User: Which surface does the nanobody cover on this target, a GDSL-type esterase/lipase family protein from Akkermansia muciniphila?

Target: MAHGRYGTGSQDFSALLHLLAGTNNIGLWKGRQPAEQTVKGIREIAVRLLKRFPETRLILMEVTPYGPDPDSPLRRRQEEINRLLRRLELPRTTILSINGSLLKPDGTFREGMFKDHVHLTEKGYQAWADALLPLLNGEG

Starting nanobody: EVQLVESGGGLVQAGGSLRLSCVASGIIVEDYDFAWYRQPPGNERDWVATIEGDYTDYADSVKGRFTVSRDNAKNTLYLQMNSLEPEDTATYYCWDIYYKIWGQGTLVTVSS

Predicted structure:
Amino acid sequence: MAHGRYGTGSQDFSALLHLLAGTNNIGLWKGRQPAEQTVKGIREIAVRLLKRFPETRLILMEVTPYGPDPDSPLRRRQEEINRLLRRLELPRTTILSINGSLLKPDGTFREGMFKDHVHLTEKGYQAWADALLPLLNGEG
Amino acid sequence: EVQLVESGGGLVQAGGSLRLSCVASGIIVEDYDFAWYRQPPGNERDWVATIEGDYTDYADSVKGRFTVSRDNAKNTLYLQMNSLEPEDTATYYCWDIYYKIWGQGTLVTVSS
């Protein structure tokens, strides 16, 4: 049965979850544990949410970088987490990455995106908003 | 439960040295990654240095003058500050990258 859009408004967003994976949003970060353990934990939470809320669309955001040096141990681990996240196969789930907007091809910070090692500028948050807004509107 | 306590700040003449300490509890310094930040009077906090295991990195303004280190037996981080300049005047904070916990800070004043 097709559902037409006829102006019901804001209810389209009530079942959407946005989950920042890794260090920032879900508390699975326990020191220098292997990336596989971090991603396993993220997957377990995502599966539970999708089952508990069967109408929910899930957006899993890749871990954003800490530090400008792409060769630091933390940057390498974050890239491994993100590689594993991209391989997850979950229903109703989109993997969101803004890191191409934040990083140059060599992995260093794009000018104007970070105000310190981890915090985004207004320009950086705009890049995040630009990537996220189509997904909230169903355009993904 | 996680707590970071900085100490070792004070008044020092330009060209002098200080060593700051950050004693951690509820978190094992050897297994986690940390940063030092500083907040100059009237300004935002600025990144100073990072320590990730044996890896260290420094802001350009402090490279060659500041050194981060740790003593795992004392569960303590250090910031050795040499050749201090008046522009180094700030409250210095240690910061846990994983849980994002700040210490209370320790004030360093560098007189000209």

Model: It covers a surface made largely of loops. Its CDR1 and CDR3 meet target residues W29 to R32, CDR2 and CDR3 reach the stretch from Y66 to L74, and its framework lies against D116 and H117. Numbering runs sequentially along each chain, without an antibody scheme. All structures and binding effects here are computed, and none has been checked by experiment.

User: What does E52W do in CDR2?

Model: The binder's E52 rests against target P73 and L74 and hydrogen-bonds to the L74 backbone. Tryptophan brings a large predicted loss, with no reliable pose. Its bulky ring probably cannot reproduce the carboxylate's backbone bond.

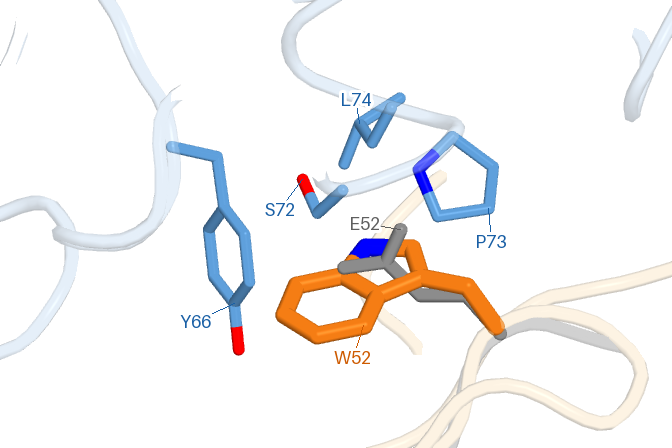
E52W overlaid on the earlier pose near target Y66, S72, P73 and L74, with the old side chain gray, the new one orange and target residues blue. Only one of the repeated predictions is pictured each time, with dashes for its possible hydrogen bonds; the discussion ignores those that don't recur across predictions.

User: And Y98L, in CDR3?

Model: Y98 lies against target W29 and G31. This variant is a predicted loss. Leucine only grazes target N24 and N25, while binder Y32 loses its backbone bond to target R32 and binder E52 leaves target P73. A flat aromatic ring may suit this surface better than a branched chain.

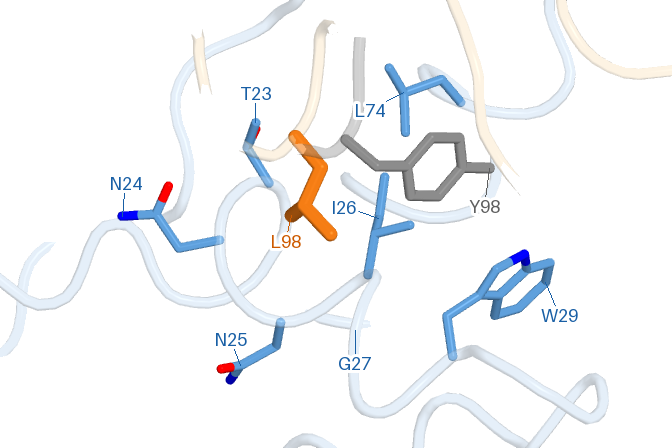
Y98L with target N24, N25 and W29.

User: What about G53R?

Model: G53, in CDR2, just brushes target R32. The predicted loss is large, and the model finds no dependable binding position. Arginine would add bulk and positive charge beside another arginine, and the loop may also need glycine's flexibility.

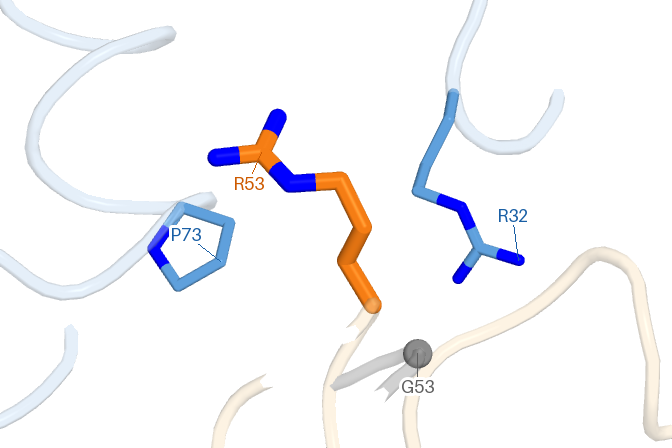
G53R overlaid on the earlier pose, with target R32 and P73.

User: How does T50S fare?

Model: T50, also in CDR2, both hydrogen-bonds to target Y66 and sits against it. Serine gives a large predicted loss and an uncertain pose. Since the hydroxyl remains, threonine's methyl group probably matters, either filling space or orienting that hydroxyl.

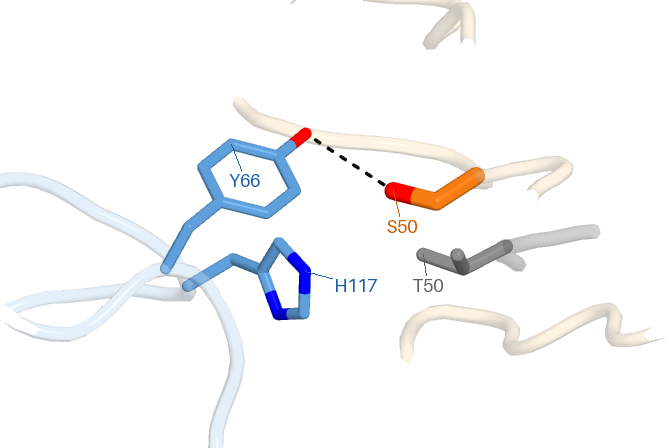
T50S with target Y66 and H117.

User: What happens with K100S?

Model: This CDR3 lysine makes only glancing contact with target T23 and N24. A predicted loss follows, with no trustworthy pose. Such faint contacts do not explain it.

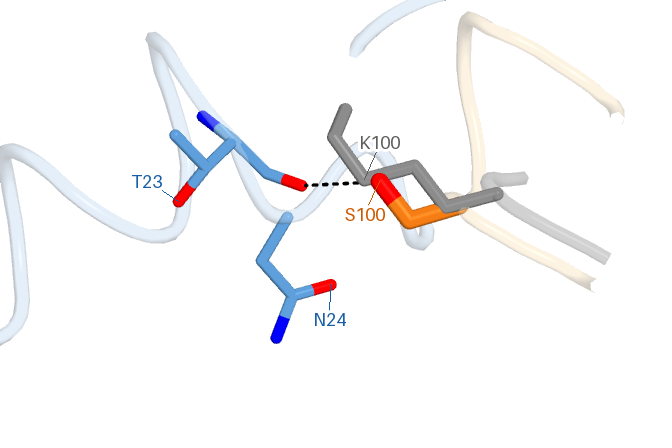
K100S with target T23 and N24.

User: And D57S?

Model: D57, in CDR2, lightly touches target P68, D69 and H117. The substitution is a predicted gain and becomes the running best. Serine nestles against target D69 and hydrogen-bonds to it, plausibly replacing repulsion between carboxylates with a suitable donor.

The pose also shifts. Binder Y37 gains hydrogen bonds to target H117, and binder Y32 moves from target G31 to L28. The backbone bonds from binder E30 and Y32 to target R32 disappear.

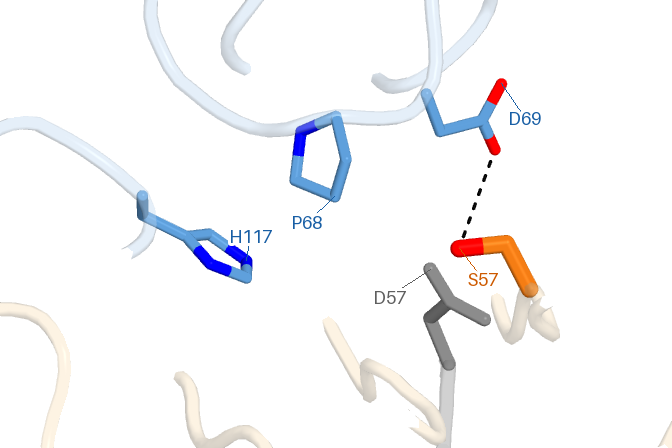
D57S with target P68, D69 and H117.

User: With S57 in place, what does D33K do?

Model: D33, in CDR1, forms a salt bridge with target R32. Reversing its charge produces a large predicted loss and leaves the pose unresolved. The likely cause is that an attraction to the arginine becomes a repulsion.

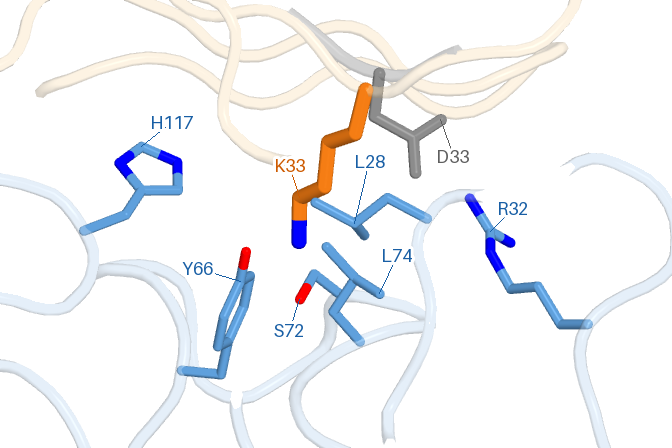
D33K overlaid on the earlier pose, with target R32, Y66 and L74.

User: How about Y98V?

Model: In the running best, Y98 leans on target L28. With valine the predicted loss is large, and no convincing pose emerges. Both aliphatic replacements fall short of tyrosine, suggesting that this position needs the ring's reach and broad face.

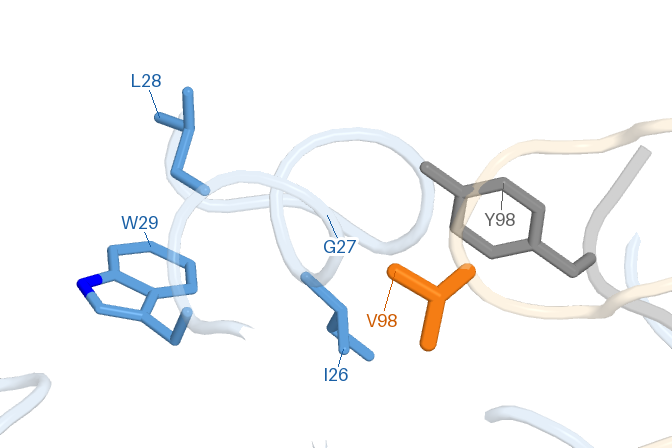
Y98V with target L28 and W29.

User: What does I97L change?

Model: I97, in CDR3, contacts target Y66, L74 and H117 and makes a backbone hydrogen bond to Y66. Leucine yields a predicted gain, so the running best now carries D57S/I97L. It keeps the Y66 and H117 interactions but leaves L74. Binder K100 and W102 also lose contact with target H119 and D116, respectively. These contacts do not account for the gain, though moving the branch away from the backbone may ease the loop's fit.

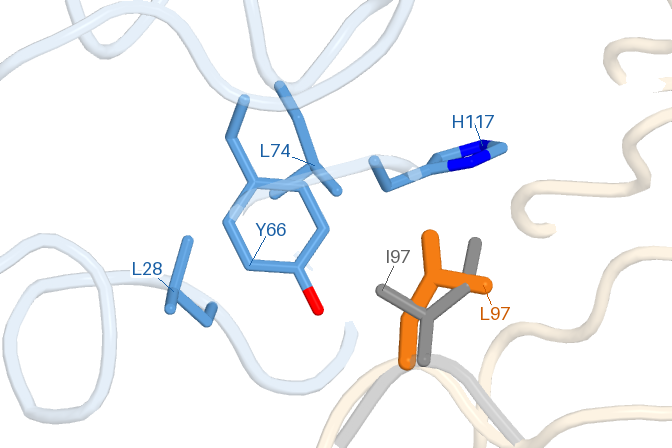
I97L with target Y66, L74 and H117.

User: And Y32N, in CDR1?

Model: By now Y32 has no lasting contact with the target. Asparagine comes out as a predicted loss. It merely skims target R32, and neighboring binder D31 no longer rests on target K30. The tyrosine may help position CDR1 in this design.

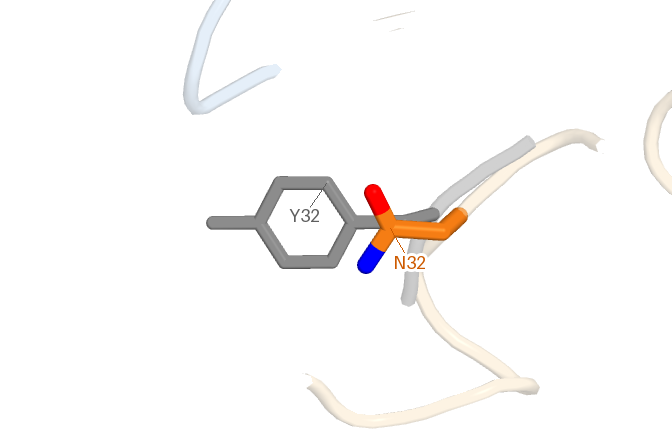
Y32N, with no target residue near enough to be drawn.

User: What about L97Y?

Model: L97 sits against target Y66 and H117, with its backbone bonded to Y66. The result is a predicted loss. Tyrosine contacts target Y66, G67 and L74 but lacks that backbone bond. Binder K100 gains a hydrogen bond to target Y66, while binder T50 loses its bond to target H117 and binder W95 also leaves that histidine. The larger ring seems to disturb the arrangement around H117.

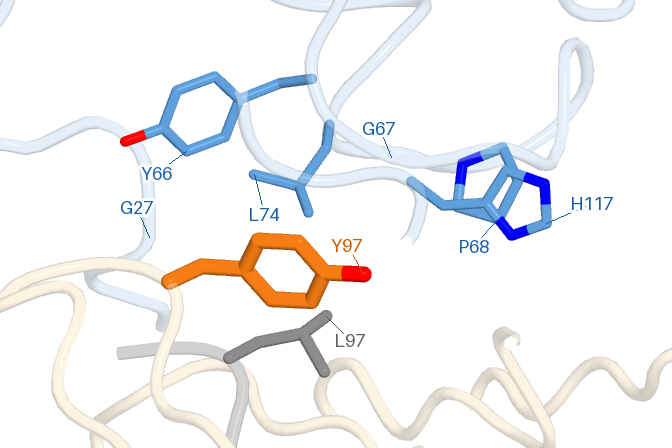
L97Y with target Y66, G67, L74 and H117.

User: How does W95Y compare?

Model: W95, at the base of CDR3, presses against target D116 and H117. Tyrosine causes a large predicted loss. It makes only marginal contact with target V118 and H119, so the wider indole is probably needed to cover this loop.

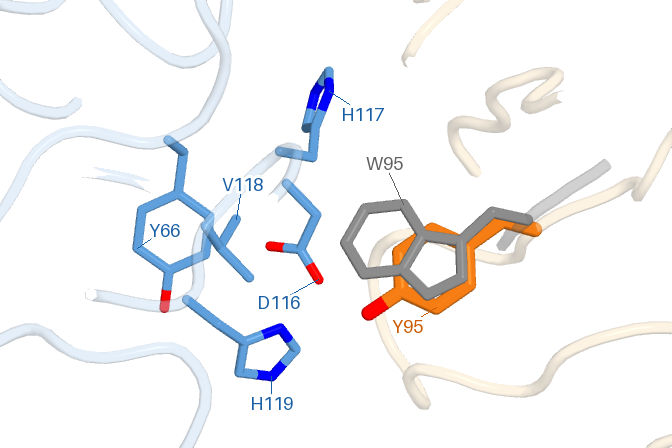
W95Y with target D116, H117, V118 and H119.

User: What happens with D31Y?

Model: D31, in CDR1, lies against target K30 and forms a salt bridge with it. This variant shows a large predicted loss and cannot be placed with confidence. A neutral ring cannot pair with the lysine's charge, which is the likely problem.

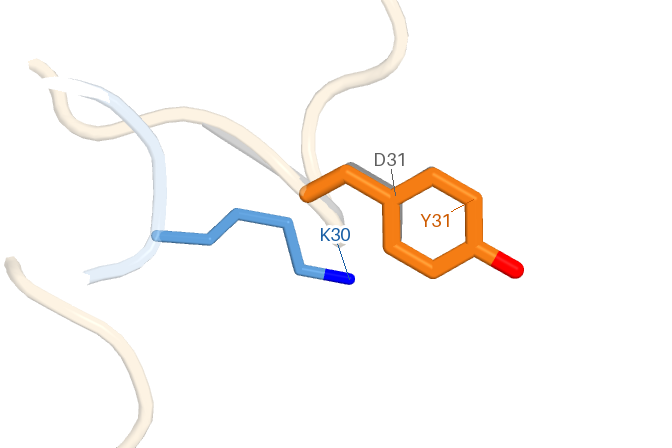
D31Y overlaid on the earlier pose, with target K30.

User: And E52I?

Model: E52 now hydrogen-bonds to target S72 as well as the L74 backbone, and still touches P73 and L74. Isoleucine means a large predicted loss, without a settled pose. Hydrophobic replacements of quite different sizes both lose, pointing to glutamate's hydrogen bonds as the likely requirement.

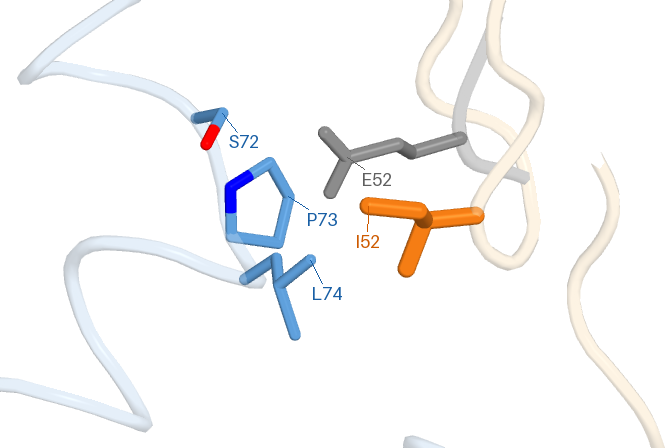
E52I with target S72, P73 and L74.

User: What does S57Y do?

Model: S57 is tucked against target D69 and hydrogen-bonded to it. A large loss is predicted, and the pose becomes unreliable. Tyrosine has a hydroxyl too, but carries it much farther out. Taken with the original aspartate, this suggests a preference for a small, uncharged donor.

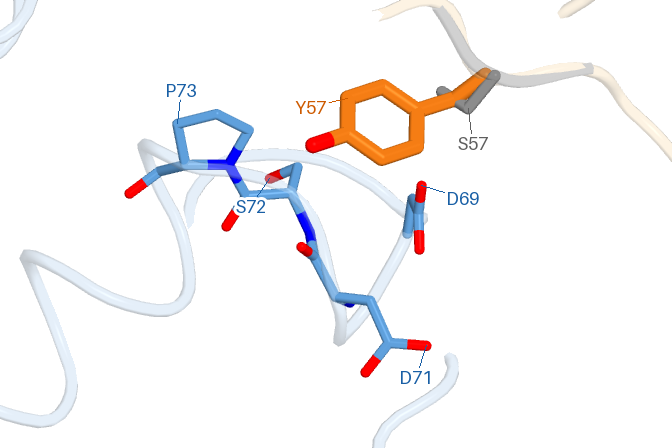
S57Y overlaid on the earlier pose, with target D69, D71, S72 and P73.

User: How does D31E fare?

Model: D31 still has its contact and salt bridge with target K30. Predicted binding is essentially unchanged, and the running best keeps aspartate. Glutamate preserves both interactions, so charge appears to matter more here than exact length.

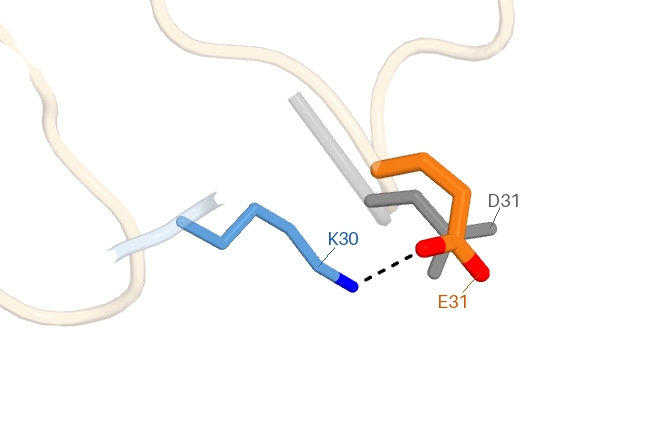
D31E with target K30.

User: What about Y32N/L97G?

Model: Y32 has no stable target partner, while L97 contacts target Y66 and H117 and bonds to Y66 through its backbone. Together the substitutions give a predicted gain and become the running best. N32 just grazes target W29, and G97 hardly meets target Y66. Binder D33 now hydrogen-bonds to target Y66 and sits against Y66 and L74, while binder W47 leaves target H117 and binder E52 leaves target P73.

Removing the leucine side chain may make room for D33. However, Y32N alone is a predicted loss and L97G is never tried alone, so the gain can only be assigned to the pair.

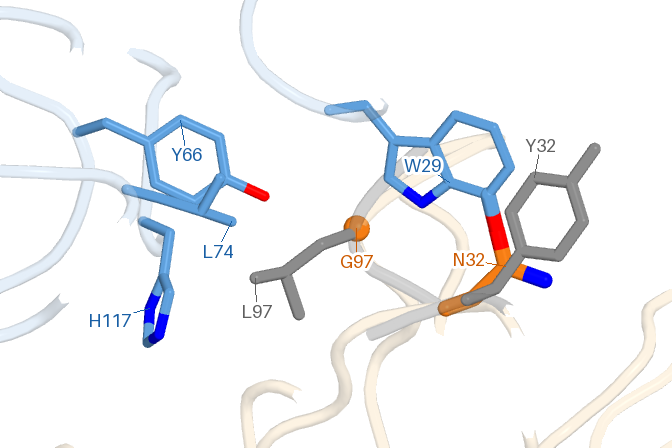
Y32N/L97G with target W29, Y66, L74 and H117.

User: Which design is best overall?

Model: The one carrying Y32N/D57S/I97G relative to the start. It shows a large predicted gain over the starting nanobody, and its interface is modeled with confidence.

Final nanobody: EVQLVESGGGLVQAGGSLRLSCVASGIIVEDNDFAWYRQPPGNERDWVATIEGDYTSYADSVKGRFTVSRDNAKNTLYLQMNSLEPEDTATYYCWDGYYKIWGQGTLVTVSS

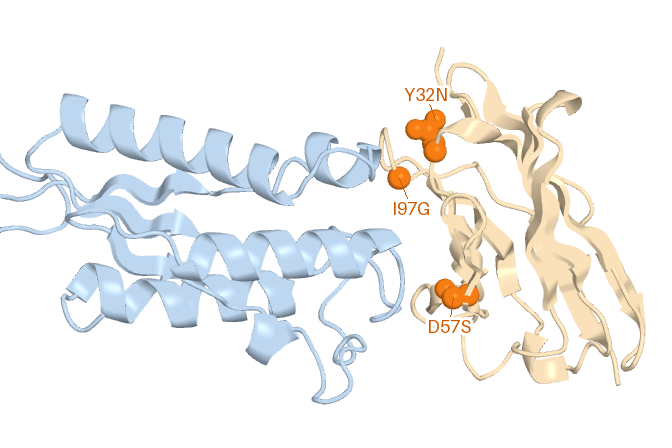
The whole final complex, with the target pale blue, the binder pale orange and the side chains that differ from the start as orange spheres.

User: So what does this target want from a binder?

Model: The predictions favor precise polar contacts along the target's Y66 to L74 stretch. Binder D33 bonds to Y66, and glutamate at 52 bonds to S72 and the L74 backbone. A small neutral donor at 57 joins binder Y55 in bonding to D69.

On the target's D116 to H119 loop, they favor tryptophan at binder position 95 and threonine at 50, which bond to D116 and H117, respectively. Binder K100 lies against V118 and H119, and framework Y37 and W102 add support, though those last two are never varied. Near target W29 and K30, the predictions favor tyrosine at 98 and, at least before the paired substitution, either acidic residue at 31. Glycine at 97 is favored in combination with asparagine at 32.

They disfavor positive charge at binder positions 33 and 53, hydrophobic replacements at 52, tyrosine at 31, 57 or 97, and smaller side chains at 50, 95, 98 and 100.